Target, a DUF503 domain-containing protein: MNVGVCKLTLRLPENQNLKGKRRVVKSLCERIRIKFNVAIAEVGNNDKWQVATLGITCVSNSNRQVEQALDQVISYIEVSRMDVEMVECEVEAISGF

Starting binder, a nanobody (VHH): QGQLVESGGGLVQPGGSLRLSCADAGDRFSRHAMAWYRQAPGKERELVARIGIVGKTKYADFVKGRFTISRDNAKSTLYLQMNSLKPEDTAMYYCARGTFSSSGDELAYWGQGTRVTVSA

Co-folded model of the target and the binder:
């Protein structure tokens, strides 16, 4: 069993308050859950209204498949969202379960 | 510590071209958005161009199609091709890893800069 883990740091340059950040992040996470077979949540204790940290996970019987699935999510977020800028990503595949 | 080292600056005549390079000595180049900023004497540092993790680009309005940002993840190198240079492009040019526009609490790592001078 292989587990893919991704941590994304996002910037919301047009966001004006914390309620606005939570709305954007919620909408993004809901869209990702519908479109991709992954778990996703905001995992940062960041009280900044222009920065969000997301955690994304998936499982497969192949390290390549978990990495590809996470890469597709990352690409979708960067390409499809105008209100979000992806600053950094960390991707890891964990095997041996 | 991921050091960023800019090169390719110099003196050029108006209408000329320069290609700036930024080498990232760290092992995480492909995991970051990258940007070029510039700062002229007495002015605030301003965004020139940004390139995302998967290659989406964004340019400041003053660029007007004259500059092209690119990245080579295999070489851990960021580029800025500058064409049709104008005297107002004279500035110190900085490579940055990660970009924030807020108060600067989550700052990008910066290079030391390379000077570009455009004069007759």
């Amino acid at each position: 069993m292989n587990v893919g883990v991704c941590k994304l740091t996002l910037r919301l340059p047009e966001n004006q308050n914390l309620k606005g950040k939570r709305r954007v992040v919620k909408s993004l996470c809901e869209r990702i859950r519908i479109k991709f077979n992954v778990a996703i949540a905001e995992v940062g204790n960041n009280d900044k209204w222009q920065v969000a940290t997301l955690g994304i996970t998936c499982v497969s019987n192949s390290n390549r498949q978990v990495e590809q699935a996470l890469d597709q999510v990352i690409s979708y977020i960067e390409v499809s969202r105008m209100d979000v800028e992806m600053v950094e990503c960390e991707v890891e595949a964990i095997s041996g379960f | 510590q991921g050091q960023l080292v800019e090169s390719g600056g110099g003196l050029v005549q108006p209408g000329g071209s320069l290609r700036l390079s930024c080498a990232d000595a760290g092992d995480r180049f492909s995991r970051h958005a990258m940007a070029w900023y510039r700062q002229a004497p007495g002015k605030e540092r301003e965004l020139v161009a940004r390139i995302g993790i998967v290659g989406k680009t964004k340019y400041a309005d003053f660029v007007k199609g004259r500059f092209t940002i690119s990245r080579d993840n295999a070489k851990s190198t960021l580029y800025l091709q500058m064409n049709s240079l104008k005297p107002e492009d004279t500035a110190m040019y900085y490579c940055a890893r990660g970009t924030f526009s807020s108060s600067g609490d989550e700052l990008a790592y910066w290079g030391q800069g390379t000077r570009v001078t455009v004069s007759a």

The site centred on the target's acidic strand from E85 to E90, with helix residues S75 and E78 and a patch formed by T9, R11, K48 and V51. The binder's CDR1 made backbone hydrogen bonds to the strand, CDR2 spanned strand and helix, and CDR3 reached the patch. Numbering is sequential along each chain and follows no antibody scheme.

All structures and effects here are computed predictions, and real binding may differ. Each mutant was built on and compared with the template, the best design up to that point.

## Mutant 1: R31Y/S101T

The R31Y/S101T mutant's predicted affinity sank below the template's. In the template, binder R31 lay against target C89 and shared a backbone hydrogen bond with it, while binder S101 only grazed target R11. The mutant could not be placed reliably on the target, so no new contacts explained the loss. Neither mutation was kept.

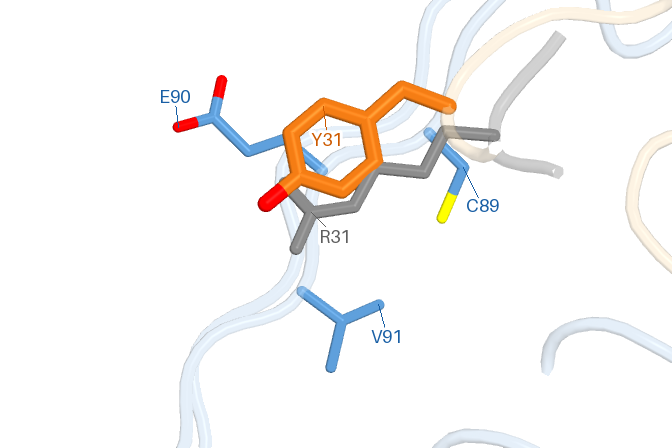
R31Y beside target C89, E90 and V91, with the old side chain gray, the new one orange and target residues blue. These views use one predicted model apiece and draw its polar contacts as dashes; the text follows the consensus of the predictions, so the two can differ.

## Mutant 2: G98E/T99S

Upon G98E/T99S, the complex was predicted to form far more readily. Both CDR3 positions had been nearly idle, with G98 brushing target V87 and T99 brushing target R11 and V87. Now E98 formed a salt bridge with target R11, and S99 hydrogen-bonded to target E88. Two new polar links plausibly explained the gain, though their shares could not be separated. This mutant became the template.

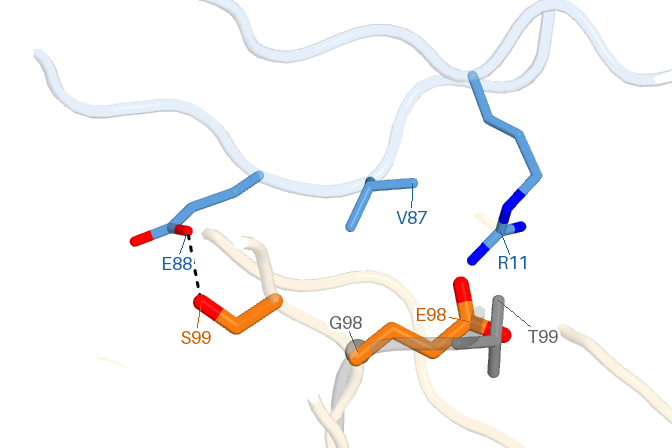
G98E/T99S with target R11, V87 and E88, the old binder overlaid on the new pose.

## Mutant 3: H32S/S99T

With H32S/S99T, the binder was expected to hold the target less tightly. Binder H32 had rested against target E88, whereas the small serine hardly reached it. Binder T99 preserved the hydrogen bond to that glutamate, which made the missing ring the likelier cause. Binder R50 also lost packing and a hydrogen bond along the strand, although G104 gained a backbone hydrogen bond to target N45. The template stood.

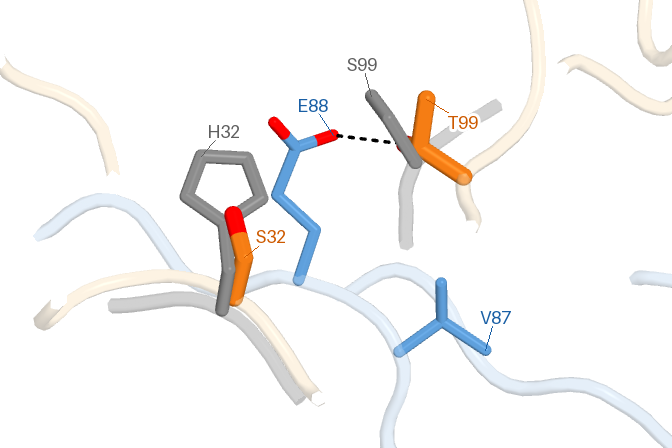
H32S/S99T next to target V87 and E88.

## Mutant 4: E98V/D105H

The computed affinity of E98V/D105H fell far below the template's. Two binder carboxylates were removed: E98 had paired with target R11, and D105 with target K48. No dependable pose emerged. Losing both salt bridges to this basic patch was a reasonable explanation, but it rested on the template's structure alone. Both mutations were dropped.

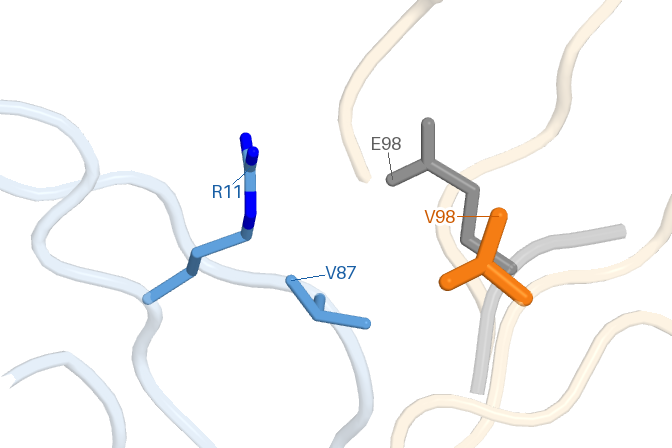
E98V near target R11 and V87.

## Mutant 5: R31Y/K56R

Upon R31Y/K56R, the modelled complex formed less readily. Binder Y31 kept the backbone bond to target C89 and packed against target E90 in place of V91. Binder R56 retained the lysine's contacts and added hydrogen bonds to the backbone of target E78 and V84. These contacts did not explain the decline, though removing a positive charge beside an acidic strand may have mattered. The template was retained.

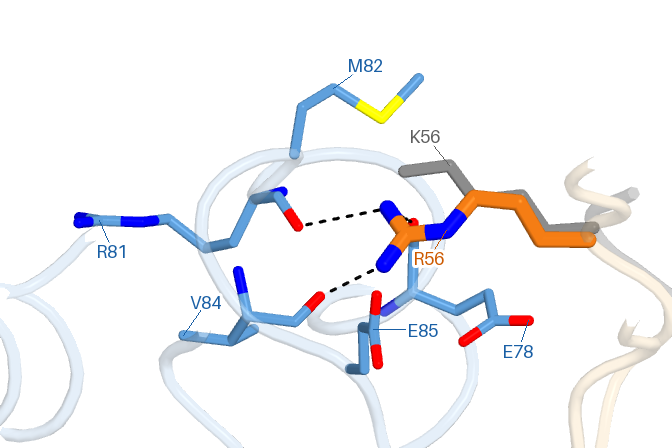
K56R among target E78, R81, M82, V84 and E85.

## Mutant 6: V54G/E98I

With V54G/E98I, predicted binding was far weaker. Binder V54 had packed against target S75 and E78, which glycine had no side chain to do, and the backbone hydrogen bonds from binder positions 53 to 55 to target E78 disappeared. Binder I98 traded the salt bridge with target R11 for contact with target V87. A looser CDR2 turn and the lost charge could both have contributed, despite new CDR2 bonds to the target backbone. The pair was discarded.

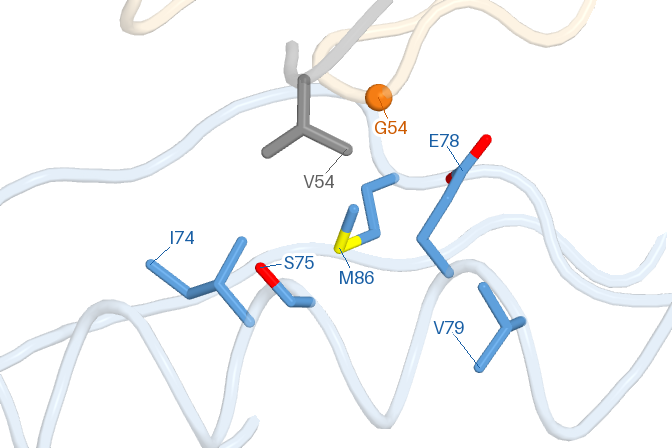
V54G facing target I74, S75, E78, V79 and M86.

## Mutant 7: G52V/E98W

The G52V/E98W mutant's expected affinity dropped far below the template's. Binder G52 had sat just within reach of target E78, and binder E98 had paired with target R11. Valine may have crowded the CDR2 turn, while tryptophan put bulk in place of charge, but without a trustworthy pose both ideas remained guesses. The template stayed.

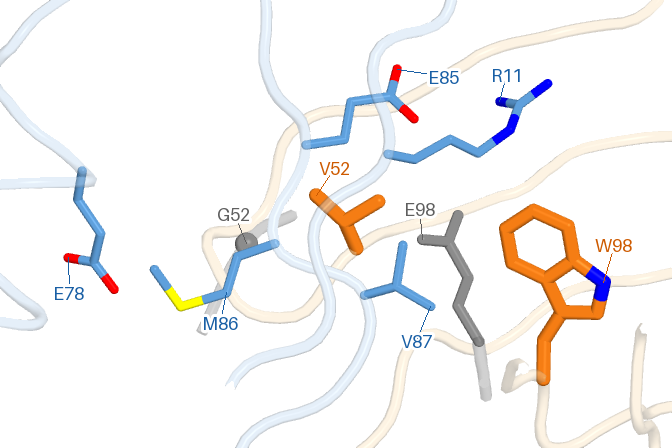
G52V/E98W with target R11, E78, E85, M86 and V87.

## Mutant 8: F100V/E106Y

Upon F100V/E106Y, the complex was predicted to form more readily. Binder F100 had touched target T9, R11, V51 and V87, and valine kept only T9. Binder Y106 lay against target R11 as the glutamate had, but the salt bridges from binder positions 98 and 106 to that arginine were gone. The contacts gave no clear reason for a gain; perhaps an aromatic ring beside the arginine and a smaller neighbour fitted well together. This mutant became the template.

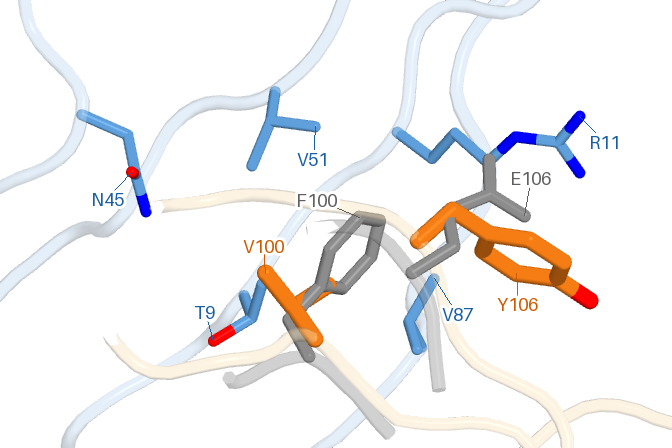
F100V/E106Y against target T9, R11, N45, V51 and V87.

## Mutant 9: V54Y/V100Q

With V54Y/V100Q, the modelled binder held the target about as tightly as before. Binder Y54 kept the valine's contacts, extended to target I74 and hydrogen-bonded to target D71. Binder Q100 added hydrogen bonds to target T9, T53 and E88. The extra contacts brought no net benefit, possibly because polar groups must give up water to make them. Neither mutation was carried forward.

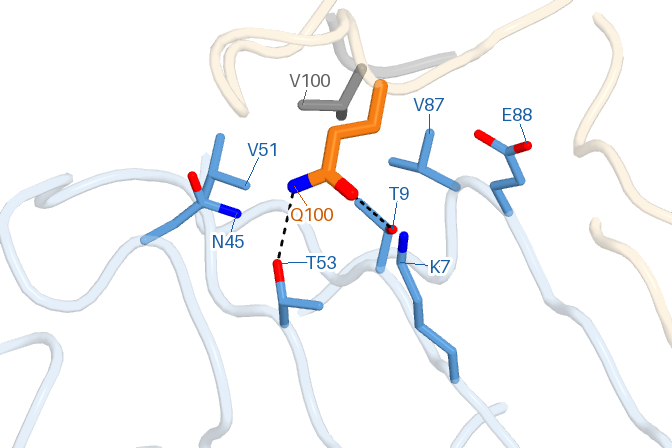
V100Q amid target residues including T9, V51, T53 and E88.

## Mutant 10: S99T/A108L

The predicted affinity of S99T/A108L rose above the template's. Binder T99 hydrogen-bonded to target E88 just as serine had, and binder position 108 made no lasting target contact as either alanine or leucine. The contacts therefore left the gain unexplained. Either larger side chain might have steadied CDR3. Both mutations entered the template, returning position 99 to its starting residue.

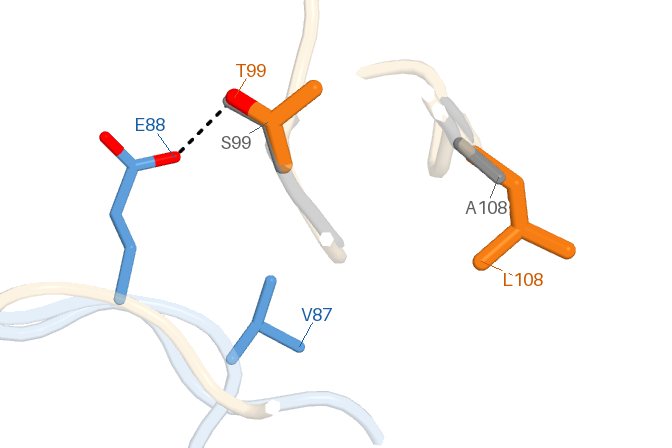
S99T/A108L shown with target V87 and E88.

## Mutant 11: R50F/K58Y

Upon R50F/K58Y, the computed complex formed less readily. Binder R50 and K58 had both made salt bridges to target E85, and R50 had also hydrogen-bonded to the backbone of target M86. F50 kept only the packing against target E85, and Y58 made no stable contact. Leaving that carboxylate without either partner probably outweighed a new salt bridge from binder R31 to target E90. The template stood.

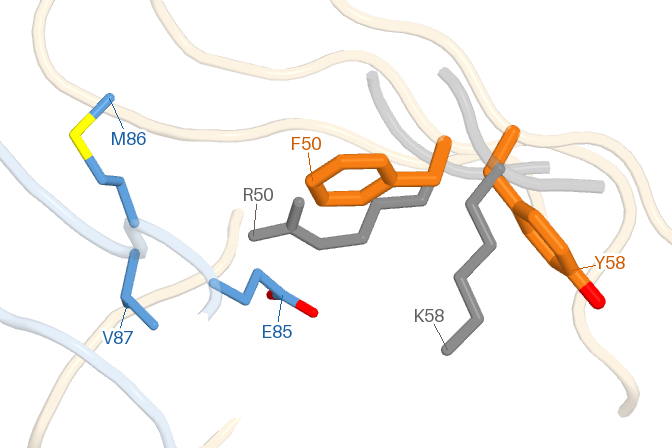
R50F/K58Y beside target E85, M86 and V87.

## Mutant 12: T99N/Y106D

With T99N/Y106D, the binder was predicted to grip less tightly. Binder N99 lost the hydrogen bond to target E88, and D106 gave up the tyrosine's contact with target V87. Binder D106 and E98 both gained salt bridges to target R11, while binder D105 lost its own to target K48. Pairing charges with the arginine apparently did not repay these losses. The mutations were dropped.

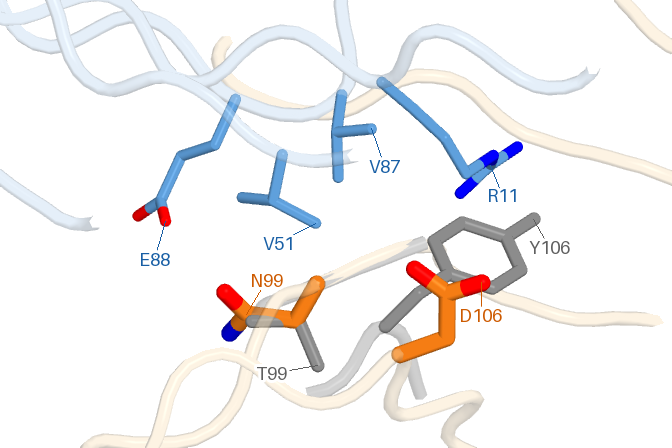
T99N/Y106D with target R11, V51, V87 and E88.

## Mutant 13: R28K/R50H

The R28K/R50H mutant's modelled affinity fell below the template's. Binder position 28 had no consistent target contact in either design. Binder H50, shorter than arginine and mostly neutral, lost the contacts with target E85 and M86, making it the likelier cause. Binder R31 again picked up a salt bridge to target E90. The template was unchanged.

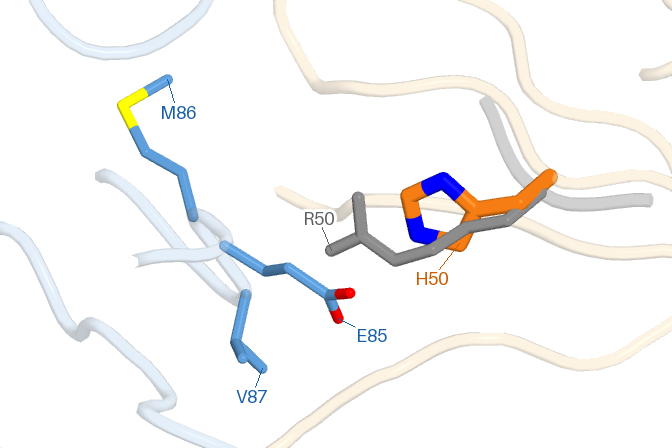
R50H near target E85, M86 and V87.

## Mutant 14: V54F/E98Y

Upon V54F/E98Y, the complex was expected to form far less readily. No reliable pose was found. In the template, binder V54 sat against target S75 and E78, while binder E98 lay near the like-charged target E85, so no salt bridge was at stake. Since an aromatic ring at 54 had been tolerated in mutant 9, suspicion fell tentatively on tyrosine at 98. Neither mutation was kept.

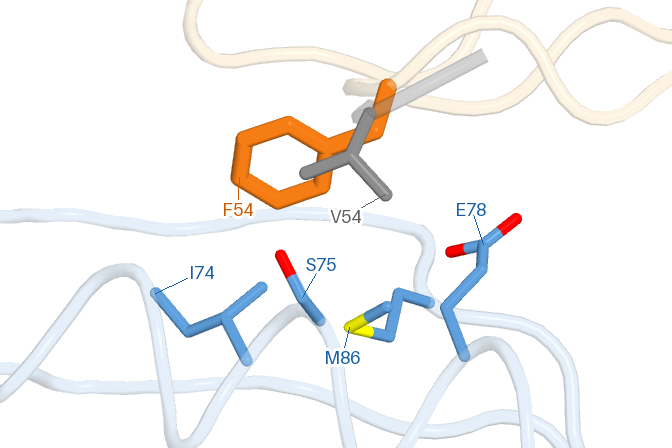
V54F by target I74, S75, E78 and M86.

## Mutant 15: I53T/Y106L

With I53T/Y106L, computed binding was much weaker. Binder I53 had nestled against target M86, E88 and C89, and the smaller, polar threonine kept only C89. Binder G55 and K56 also lost their backbone hydrogen bonds to target E78. Binder L106 still touched target R11 and V87, which suggested that the main damage was the loss of a hydrophobic anchor for CDR2. The template stayed.

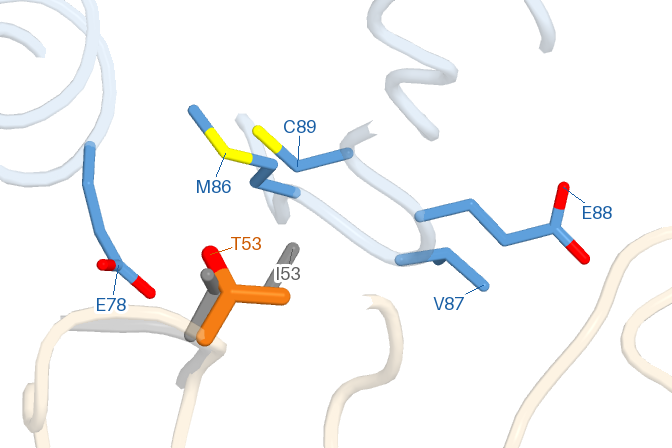
I53T among target E78, M86, V87, E88 and C89.

## Mutant 16: H32D/R50Y

The predicted affinity of H32D/R50Y sank far below the template's. Binder H32 had leaned on target E88, and binder R50 had paired with target E85. The mutant's placement was too uncertain to read contacts from, but adding a negative charge and removing a positive one would plausibly disfavor this acidic strand. Both mutations were discarded.

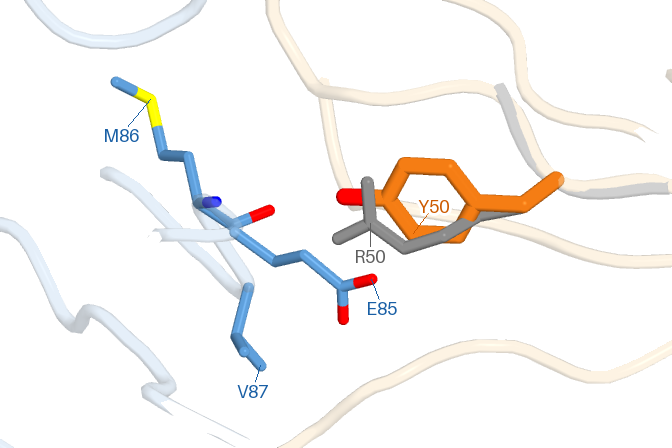
R50Y with target E85, M86 and V87, the mutant overlaid on the template's pose.

## Mutant 17: R50Y/V100I

Upon R50Y/V100I, the modelled complex formed less readily. Binder Y50 still lay against target E85, but lacked the salt bridge and the hydrogen bond to target M86. Binder I100 kept the valine's contacts and added target V87, while binder D105 lost its salt bridge to target K48. The extra packing seemingly could not offset the missing polar links. The template was retained.

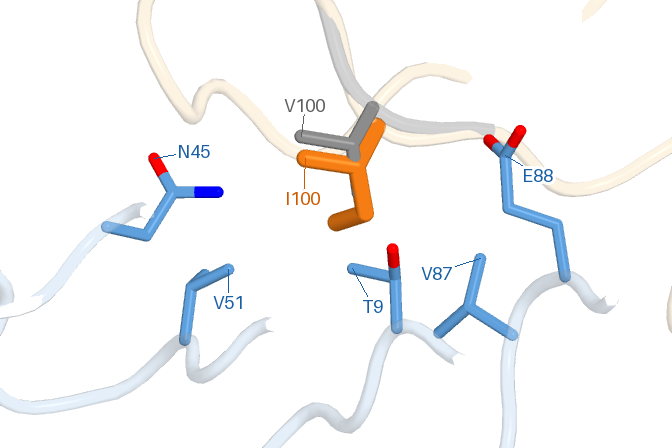
V100I against target T9, N45, V51, V87 and E88.

## Mutant 18: R50D/D105W

With R50D/D105W, the binder was expected to bind less tightly. Neither new residue kept in regular touch with the target, so their predecessors' salt bridges to target E85 and K48 were lost. Binder A33 also stopped packing against target V87. Aspartate at 50 may have been repelled by target E85, but the two mutations could not be judged separately. Both were dropped.

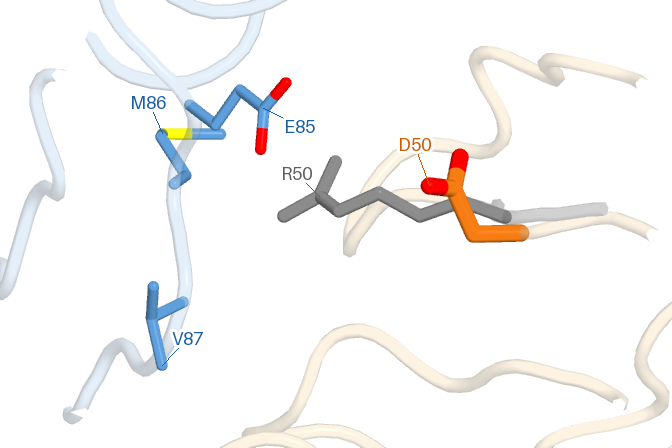
R50D near target E85, M86 and V87.

## Mutant 19: A33V/Y106E

The A33V/Y106E mutant's computed affinity fell far below the template's. Binder V33 kept the backbone bond to target V87 and added contact with target M86. Binder E106 gained a salt bridge to target R11 but lost target V87. Packing also vanished between binder R50 and target E85, and between binder V100 and target V51. Valine may have wedged the surfaces apart, though losing the tyrosine could also have contributed. The template stood.

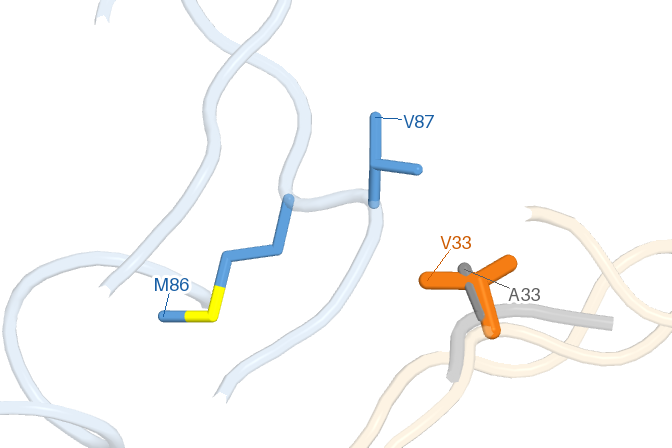
A33V beside target M86 and V87.

## The final design and what the target wants

The best design was mutant 10, which differed from the start by G98E/F100V/E106Y/A108L. It was predicted to bind far better than the starting nanobody, with a confidently modelled interface.

Final sequence: QGQLVESGGGLVQPGGSLRLSCADAGDRFSRHAMAWYRQAPGKERELVARIGIVGKTKYADFVKGRFTISRDNAKSTLYLQMNSLKPEDTAMYYCARETVSSSGDYLLYWGQGTRVTVSA

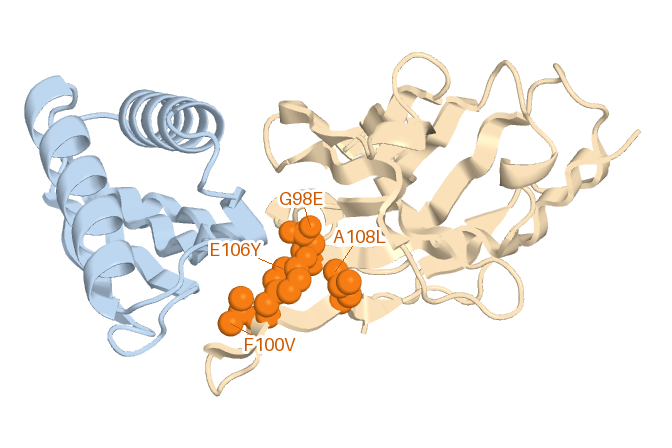
The whole final complex, target pale blue and binder pale orange, with side chains that differ from the start as orange spheres.

The predictions favored a binder that pairs its backbone with the target strand, through R31 to target C89 and A33 to target V87. Around that pairing they favored a small residue at 33, histidine at 32 against target E88, and positive side chains at 50 and 58 for target E85. In CDR2, they favored hydrophobic I53 against target M86 and a side chain at 54 large enough to meet the helix, with the backbone of 53 to 56 holding target E78.

In CDR3, the preferred set was glutamate at 98, a hydroxyl at 99 for target E88, compact valine at 100 against target T9 and V51, aspartate at 105 for target K48, and tyrosine at 106 across target R11 and V87. Contacts did not explain binder L108, nor the continued preference for E98 once its salt bridge had gone.

Because mutations always came in pairs, these assignments remain inferences. The predictions argued against replacing binder R50, putting hydrophobic or aromatic residues at 98, shrinking 53 or 54, and placing acids at 32 or 50 opposite the acidic strand. Extra hydrogen bonds or salt bridges did not reliably improve predicted binding, especially when existing packing was lost along the way.